# Replacements in a nanobody modelled against a bacterial cupin domain-containing protein

The surface covered by the binder is a composite one. It combines the target's N-terminal segment, a neighbouring strand rich in aromatic residues, a short proline-containing loop and a helix near the C-terminus. The target is a cupin domain-containing protein from Bacteria, and cupins are known for their compact beta-barrel fold. The binder is a nanobody, numbered here sequentially along the chain. No binding was measured for this document: the structures and every effect described are predictions.

Target sequence: MDVKFFEFDKLPFEKVTDKVYRHYVWGEKIMLVYFKLEKGAIVPEHHHPNEQVTYILKGSVEVTTQGKKYVVKQGEVLILPANVPHRFEALEDCIDLDVFSPPRQDWLDGTDSYLKK

Starting nanobody sequence: EVQLVESGGGLVQPGGSLRLSCAASGRTDSILIMGWYRQAPGKGRELVAGILAVGGRTGYADSVKGRFTISRDNAKNTLYLQMNSLRPEDTAVYYCAFGVGAGSMYKEESYQYWGQGTLVTVSS

In silico complex, binder last:
């Protein structure tokens, strides 16, 4: 299959909802996502069948999952197994790099309305 | 930068067939979403068909399902639209469009590069 090449930082942002922006690329098995979260941004509690790695490049987010809260700061990683419910709240302006496996099919199909409230 | 040039439009009788081609040049290795849109006189531009570069999943407008087929040739950087059983209401300018990164094939804002269009006229 063909190799894909991206200038990832130059990809256009999609506004998902108030204070939440993203761009992403995907292959057959992995999706790489750049989230820009403004302070106070909320990604409501949800779950998905994709395993998620969240790597905070700048700022900090509070993740509520399984009755616990994690404050994930710059340089830190949180791994969310498939189907584990989670809620994100940006404590400051953040850059959050997420990896999904498999790729988020709901985003590719345009059925991710829970993010676009 | 990506440049798109459509071809294959023309005049055809109802029930006929046409195949549209979209030749892409430039940095095509960054394209993840490809599609065909159309605009009839006095109407807004609407999705006809889309295809994902990875995995090859396709989507179609309800009005063309079963009659139109989107496909691509990676080696030639070319997107195709096979249009069968054409009807007068298919008359429009057809545009190919390519998108980089985030988005859905069903959303016009997912596409950043657009061709100039090719006219398809279906009439007796």
């Amino acid at each position: 299959m063909d190799v894909k090449f991206f200038e990832f930082d130059k990809l256009p942002f999609e506004k998902v909802t108030d204070k939440v922006y993203r761009h992403y690329v995907w292959g057959e098995k992995i999706m790489l996502v750049y989230f820009k979260l403004e302070k106070g941004a909320i990604v409501p509690e949800h779950h998905h069948p994709n395993e998620q790695v969240t790597y905070i490049l700048k700022g900090s987010v509070e993740v509520t999952t399984q009755g616990k809260k994690y404050v994930v700061k710059q340089g830190e990683v949180l791994i969310l197994p498939a189907n584990v419910p989670h809620r994100f709240e940006a404590l400051e302006d953040c850059i959050d790099l997420d990896v999904f496996s498999p790729p988020r099919q709901d985003w590719l199909d345009g059925t991710d309305s829970y993010l676009k409230k | 930068e990506v440049q798109l040039v459509e071809s294959g439009g023309g005049l055809v009788q109802p029930g006929g067939s046409l195949r549209l081609s979209c030749a892409a040049s430039g940095r095509t290795d960054s394209i993840l979403i490809m599609g065909w849109y159309r605009q009839a006189p006095g109407k807004g531009r609407e999705l006809v068909a889309g295809i994902l570069a990875v995995g090859g999943r396709t989507g179609y407008a309800d009005s063309v399902k079963g009659r139109f087929t989107i496909s691509r040739d990676n080696a030639k950087n070319t997107l195709y639209l096979q249009m069968n059983s054409l009807r007068p209401e298919d008359t429009a300018v057809y545009y190919c469009a390519f998108g980089v990164g985030a988005g859905s094939m069903y959303k016009e804002e997912s596409y950043q590069y657009w061709g100039q269009g090719t006219l398809v006229t279906v009439s007796s």

In the starting model, CDR1 lay along the target's N-terminal segment. The binder's Leu32 packed on the target's Phe6, Val25 and Trp26, while Asp29 and Ile31 made backbone hydrogen bonds with Phe5 and Lys4. CDR2 faced the helix, where the binder's Arg57 formed a salt bridge with the target's Asp109 and Leu52 packed on Leu108. CDR3 ran beside the strand and the proline loop: Val100 packed on the target's Leu11 and Pro12, Ala102 and Gly103 hydrogen-bonded with Tyr24, and Lys107 formed a salt bridge with Glu14. In each round, one or two replacements were made in the parent, the best design so far.

## 1. Valine in place of Leu32

Valine in place of Leu32, in CDR1, ranked lower than the parent, which was kept. Leu32 had filled a greasy patch formed by the target's Phe6, Val25 and Trp26. Valine could not be placed with confidence, so its own contacts are uncertain. A likely reason is size: the shorter side chain would fill less of this patch.

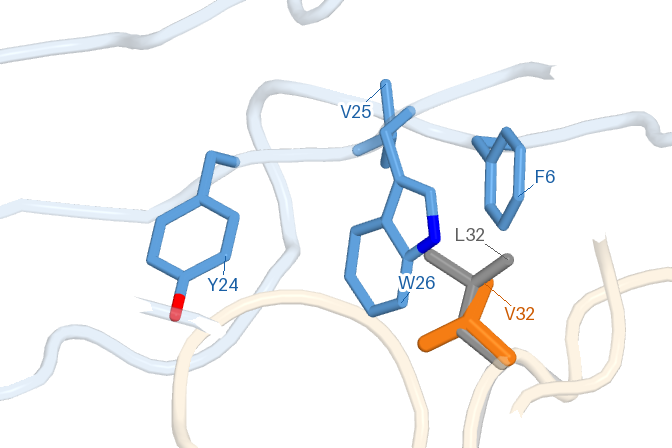
Valine in place of Leu32, with the old side chain in gray, the new one in orange and the target's Phe6, Tyr24, Val25 and Trp26 in blue. In every panel, a dashed line is a polar contact in that particular model; the discussion ignores those that don't recur across predictions.

## 2. Glutamine in place of Arg57 and threonine in place of Ala102

Glutamine in place of Arg57 (CDR2), together with threonine in place of Ala102 (CDR3), came out far ahead in the prediction, and the pair became the new parent. Arg57 had packed on the target's Gln105 and paired its charge with Asp109; Gln57 instead hydrogen-bonded to both. Thr102 kept Ala102's packing on His23 and Tyr24 and its backbone pairing with Tyr24, and its side chain added a hydrogen bond to the Tyr24 backbone. The added polar contacts may have helped, but the two replacements were not separated, so neither can claim the gain.

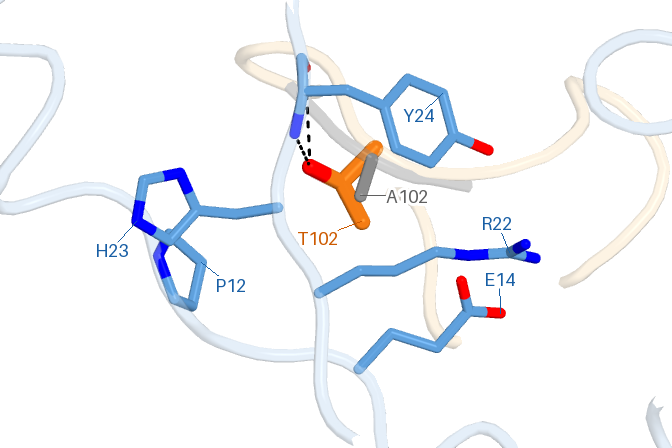
Threonine in place of Ala102, shown with the target's Pro12, Glu14, Arg22, His23 and Tyr24.

## 3. Isoleucine in place of Thr102

Isoleucine in place of Thr102 was computed to be unfavorable, and the parent stood. In the parent, Thr102 was hydrogen-bonded to the target's Tyr24 through both its backbone and its side chain. Ile102 showed neither bond and packed on Pro12 and His23 instead. Isoleucine has no hydroxyl group, so the loss of polar contact probably outweighed the additional greasy surface.

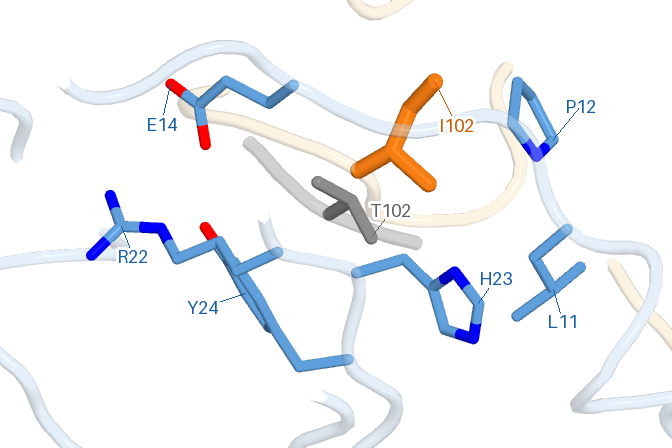
Isoleucine in place of Thr102, beside the target's Leu11, Pro12, Glu14, Arg22, His23 and Tyr24.

## 4. Tryptophan in place of Tyr106

Tryptophan in place of Tyr106, in CDR3, ranked level with the parent and was not carried forward. Tyr106 sat at the edge of the interface, with only slight contact to the target's Asp109, and Trp106 touched the same residue just as lightly. With so little contact before or after, a larger aromatic ring probably had little to act on.

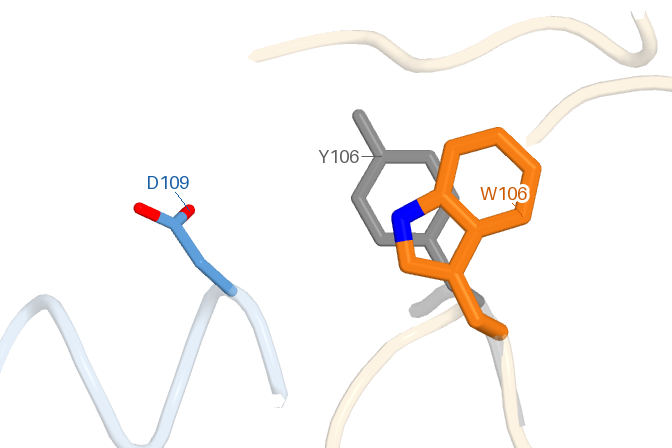
Tryptophan in place of Tyr106, near the target's Asp109.

## 5. Arginine in place of Gly101

Arginine in place of Gly101 ranked much lower, leaving the parent unchanged. Gly101 lies in CDR3, where it made only marginal contact with the target's Tyr24 and Trp26. The model gave no reliable position for Arg101. Glycine has no side chain, so a plausible explanation is that the long, charged arginine had no room in this closely fitted part of the loop.

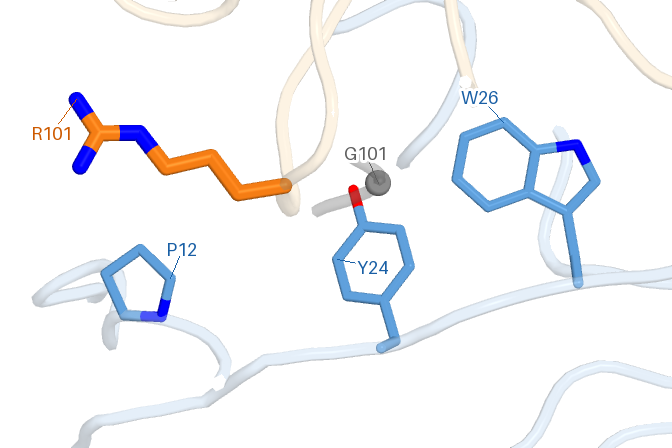
Arginine in place of Gly101, with the target's Pro12, Tyr24 and Trp26.

## 6. Tyrosine in place of Gln57 and valine in place of Gly103

Tyrosine in place of Gln57 and valine in place of Gly103, made together, fell far behind in the prediction; neither was kept. Gln57 had hydrogen-bonded to the target's Gln105 and Asp109, and the backbone of Gly103 to Tyr24. Neither new residue was placed confidently, so it is unclear whether those bonds survived. Both replacements add bulk, which may be the problem, but this round cannot show which one did more harm.

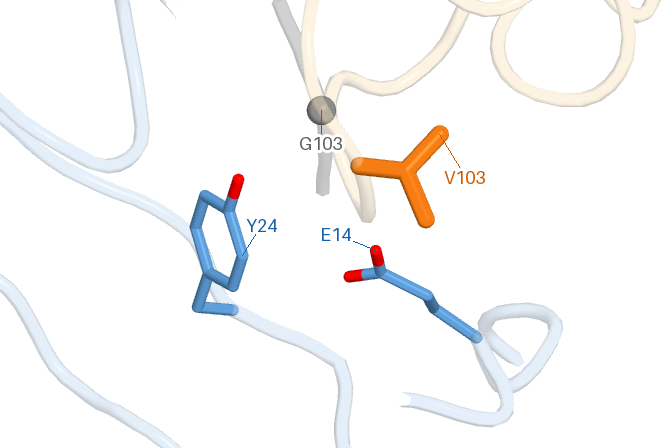
Valine in place of Gly103, with the target's Glu14 and Tyr24.

## 7. Tyrosine in place of Val100

Tyrosine in place of Val100, in CDR3, was computed to be favorable and became part of the new parent. Val100 had been packing on the target's Leu11; Tyr100 covered both Leu11 and Pro12. The backbone hydrogen bond between the binder's Thr102 and the target's Tyr24 was no longer seen, though the design still ranked higher. The broader aromatic side chain probably offered this greasy loop more contact surface than valine could.

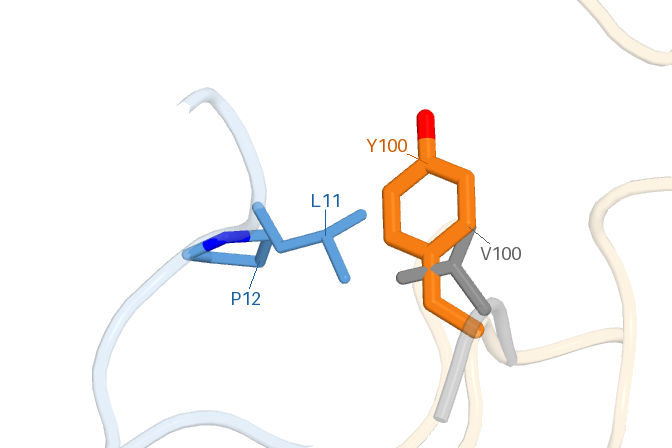
Tyrosine in place of Val100, against the target's Leu11 and Pro12.

## 8. Threonine in place of Asp29 and tryptophan in place of Tyr100

With threonine in place of Asp29 and tryptophan in place of Tyr100, the design came out behind, and the parent was retained. In CDR1, Thr29 preserved the backbone pairing with the target's Phe5, and the neighbouring Ser30 gained a side-chain hydrogen bond to the Phe5 backbone. In CDR3, Trp100 packed on Pro12 but no longer on Leu11, and the binder's Gln112 lost its packing on Pro12. The reduced contact around the proline loop may explain the result, although the two replacements were not tested apart.

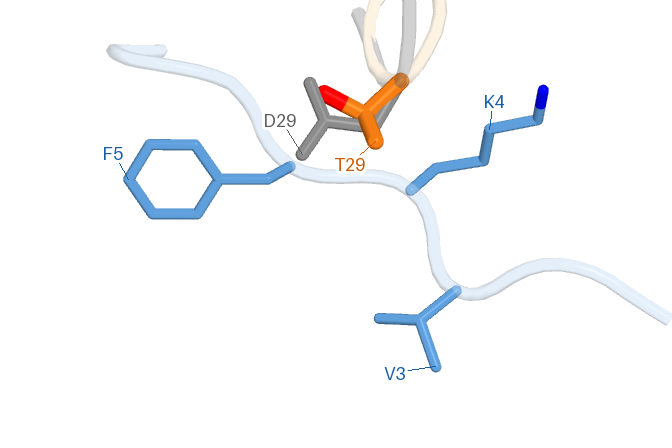
Threonine in place of Asp29, with the target's Val3, Lys4 and Phe5.

## 9. Tyrosine in place of Leu32

Tyrosine in place of Leu32 was computed to be strongly unfavorable, so leucine stayed. By this stage the parent's Leu32 packed on the target's Lys4 as well as on Phe6, Val25 and Trp26. Tyr32 had no dependable placement in the model. Its ring is larger than leucine's side chain and carries a polar hydroxyl, either of which could fit poorly in a greasy site that leucine already filled.

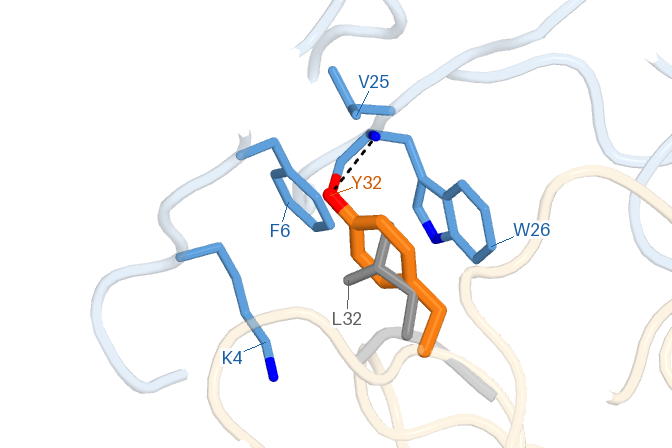
Tyrosine in place of Leu32, with the target's Lys4, Phe6, Val25 and Trp26.

## 10. Tyrosine in place of Gly103

Tyrosine in place of Gly103 ranked far lower than the parent, which was left as it was. The Gly103 backbone formed a hydrogen bond to the target's Tyr24. The position of Tyr103 was too uncertain to say whether that bond remained. This time the replacement was made alone, and the likely inference is that a large side chain does not fit where the CDR3 backbone runs close to the target.

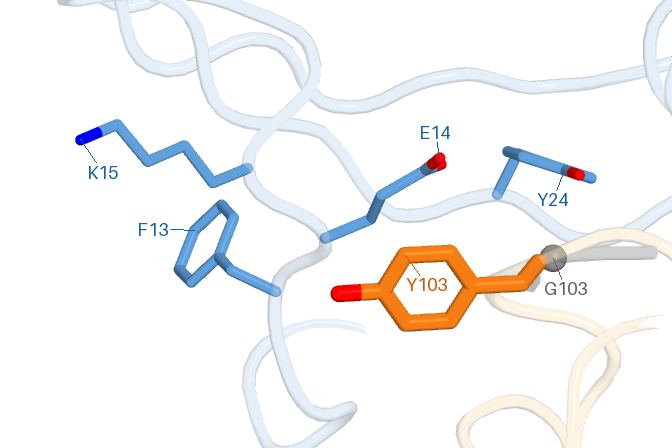
Tyrosine in place of Gly103, with the target's Phe13, Glu14, Lys15 and Tyr24.

## 11. Leucine in place of Asp29 and asparagine in place of Gln57

Leucine in place of Asp29 and asparagine in place of Gln57 together came out far behind, and both were dropped. Leu29 packed on the target's Phe5 and Glu7 but lost Asp29's backbone pairing with Phe5. Ser30 took up hydrogen bonds with Phe5, whereas Ile31 lost its backbone bond to Lys4. In CDR2, Asn57 made only faint contact with Gln105 and Asp109, perhaps because its side chain is shorter than glutamine's. The shares of the two replacements could not be told apart here.

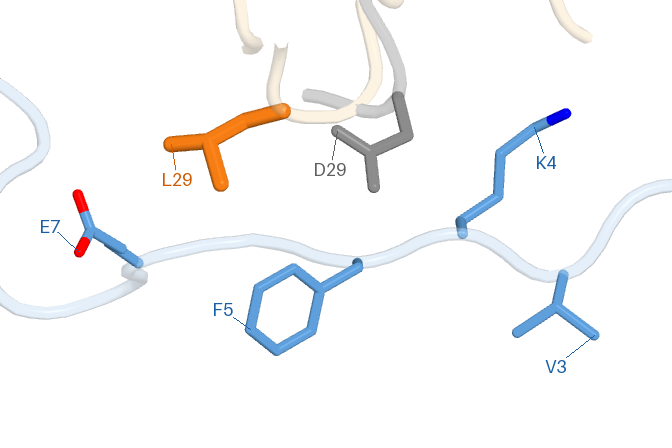
Leucine in place of Asp29, near the target's Val3, Lys4, Phe5 and Glu7.

## 12. Tyrosine in place of Leu52

Tyrosine in place of Leu52, in CDR2, ranked higher and was carried into a new parent. Leu52 had only grazed the target's Trp26 and Leu108. Tyr52 packed on both, and its side chain hydrogen-bonded to the Leu108 backbone. Tyrosine plausibly suited this spot because it joins a broad aromatic face to a polar hydroxyl, serving a greasy surface and an exposed backbone group at once.

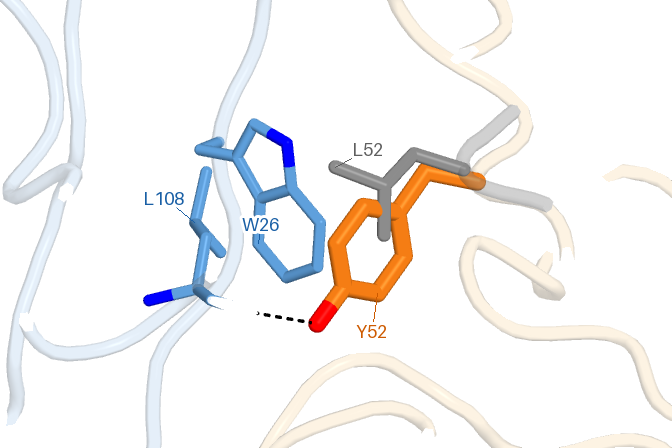
Tyrosine in place of Leu52, with the target's Trp26 and Leu108.

## 13. Leucine in place of Asp29

Leucine in place of Asp29, now without any other replacement, was again computed to be strongly unfavorable. Aspartate remained in the parent. Leu29 packed on the target's Phe5, Phe6 and Glu7, and Ser30 gained hydrogen bonds with Phe5. Against this, the Asp29 pairing with Phe5, the Ile31 bond to Lys4, and the packing of Arg27 on Phe5 and of Val54 on Met1 all disappeared. The extra greasy contact apparently did not repay that wider disturbance.

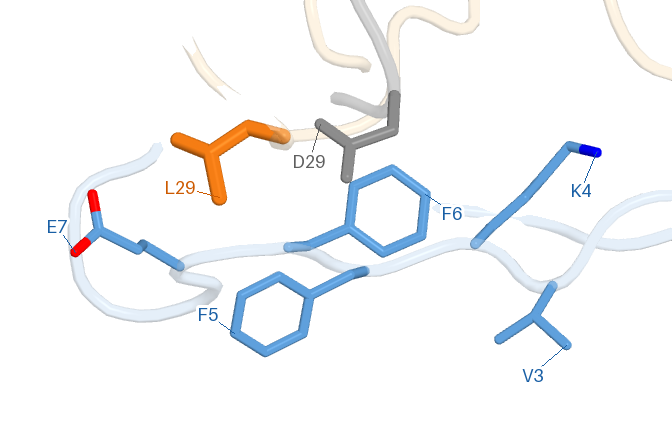
Leucine in place of Asp29, with the target's Val3, Lys4, Phe5, Phe6 and Glu7.

## 14. Phenylalanine in place of Leu32

Phenylalanine in place of Leu32 fell well behind the parent, and leucine was kept. Leu32 still packed on the target's Lys4, Phe6, Val25 and Trp26, while Phe32 could not be positioned reliably. Phenylalanine is as greasy as the site would seem to want and lacks tyrosine's hydroxyl, so polarity cannot be the whole explanation. The size and shape of the ring are the likelier difficulty.

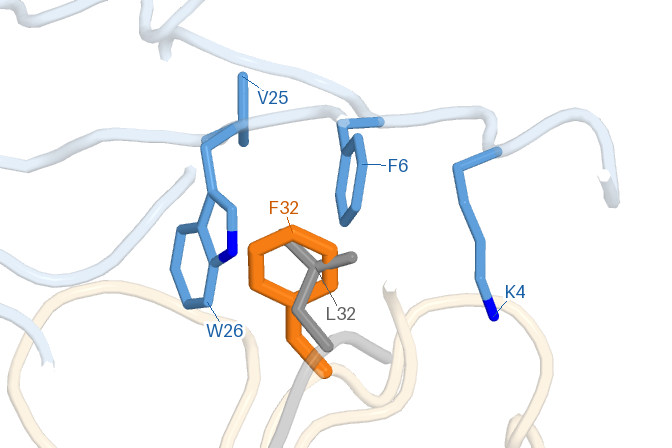
Phenylalanine in place of Leu32, with the target's Lys4, Phe6, Val25 and Trp26.

## 15. Glycine in place of Ser30 and isoleucine in place of Leu32

Glycine in place of Ser30, combined with isoleucine in place of Leu32, ranked far below the parent, and neither was retained. Gly30 merely brushed the target's Phe5 and Phe6, where Ser30 had packed on Phe6. Ile32 held on to Phe6 and Trp26 but lost Lys4 and Val25. The Ile31 backbone bond to Lys4 also vanished, though Gly101 gained one with Tyr24. Reduced side-chain contact is a reasonable explanation, with the blame left undivided.

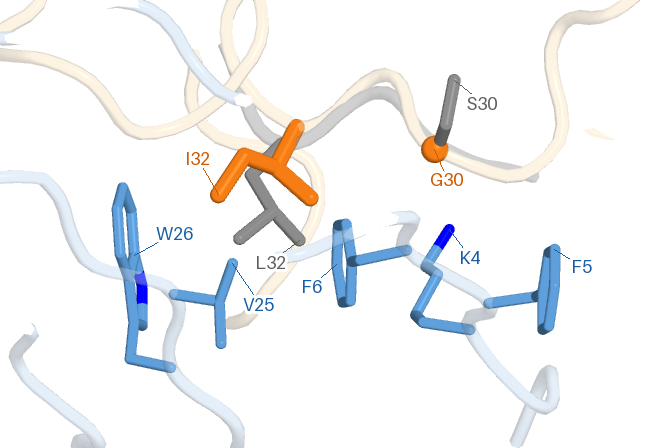
Glycine in place of Ser30 and isoleucine in place of Leu32, with the target's Lys4, Phe5, Phe6, Val25 and Trp26.

## 16. Isoleucine in place of Val54

Isoleucine in place of Val54, in CDR2, made no real difference to the ranking, and the parent was kept. Val54 packed on the target's Met1, Trp26, Gly27 and Glu28. Ile54 kept all of these except Met1. The two side chains are similar in size and equally greasy, which probably explains the even result.

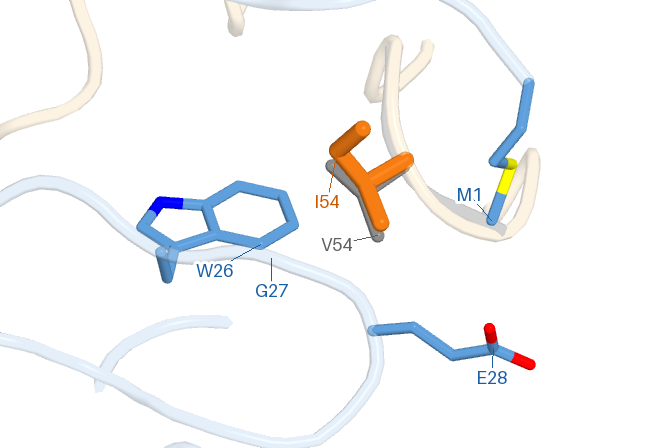
Isoleucine in place of Val54, with the target's Met1, Trp26, Gly27 and Glu28.

## 17. Leucine in place of Tyr100

Leucine in place of Tyr100 came out behind in the prediction, so tyrosine remained. Tyr100 packed on the target's Leu11 and Pro12; Leu100 reached only Leu11, and Gln112 lost its packing on Pro12. A backbone hydrogen bond between Thr102 and the target's Tyr24 returned, without rescuing the ranking. Leucine is greasy but lacks the broad ring that probably let tyrosine cover both loop residues.

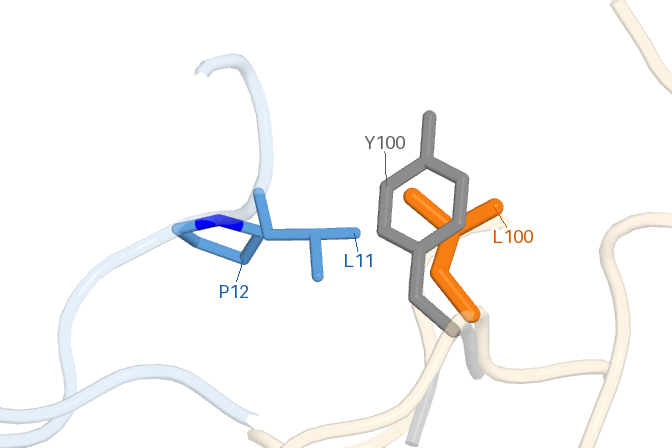
Leucine in place of Tyr100, with the target's Leu11 and Pro12.

## 18. Arginine in place of Ser30 and phenylalanine in place of Tyr106

Arginine in place of Ser30 and phenylalanine in place of Tyr106, introduced together, were computed to be strongly unfavorable, and the parent stood. Arg30 still packed on the target's Phe6, and Thr28 gained a backbone hydrogen bond to Lys4. Phe106 only skimmed Leu108 and Asp109, whereas the parent's Tyr106 had packed on Asp109. These modest changes do not account for so large a drop, and the two replacements were not separated.

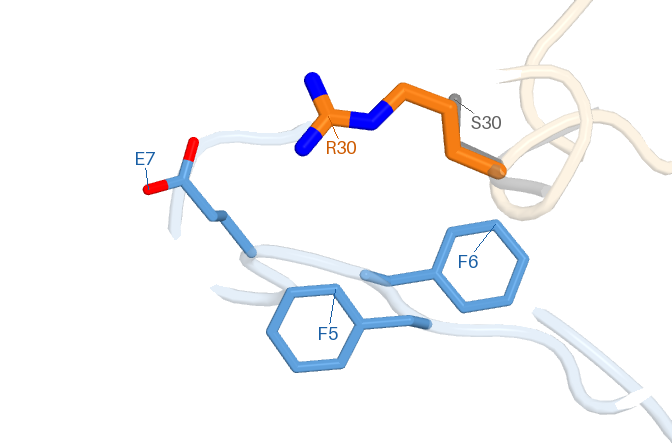
Arginine in place of Ser30, with the target's Phe5, Phe6 and Glu7.

## The best design and what this target wants

The best design carried four replacements: Gln57, Thr102, Tyr100 and Tyr52. It ranked far higher than the starting nanobody, and its modelled interface was confident.

Final nanobody sequence: EVQLVESGGGLVQPGGSLRLSCAASGRTDSILIMGWYRQAPGKGRELVAGIYAVGGQTGYADSVKGRFTISRDNAKNTLYLQMNSLRPEDTAVYYCAFGYGTGSMYKEESYQYWGQGTLVTVSS

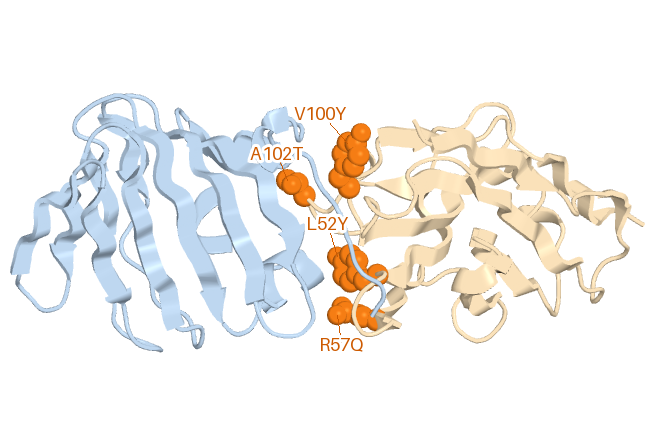
The whole final complex, with the target in pale blue, the binder in pale orange and the side chains that differ from the start as orange spheres.

The predictions favored a medium-sized, greasy side chain at position 32, facing the target's Phe6, Val25 and Trp26. Leucine outranked valine, tyrosine and phenylalanine there; isoleucine also failed, but only alongside a change at Ser30. Tyrosine was favored at position 100, where it covered Leu11 and Pro12, and at position 52, where it met Trp26 and Leu108. Leucine did less well at both, and tryptophan at 100 was tested only with a second replacement.

Polar side chains appeared useful at two other places. Threonine at 102 outranked isoleucine beside Tyr24, and glutamine at 57 could reach both Gln105 and Asp109. Their original gain was shared, however, and the alternatives at 57 were never tried alone. Aspartate at 29 was preferred to leucine, apparently for the backbone contacts kept around it.

The predictions advised against side chains at 101 and 103: arginine at the first and tyrosine at the second each ranked far lower alone. Positions 54 and 106 tolerated isoleucine and tryptophan respectively, so they offered little leverage in these tests. Changes at Ser30 appeared only in unfavorable pairs, which argues for caution rather than a firm rule. The salt bridge between the binder's Lys107 and the target's Glu14 was never tested and seems sensible to preserve.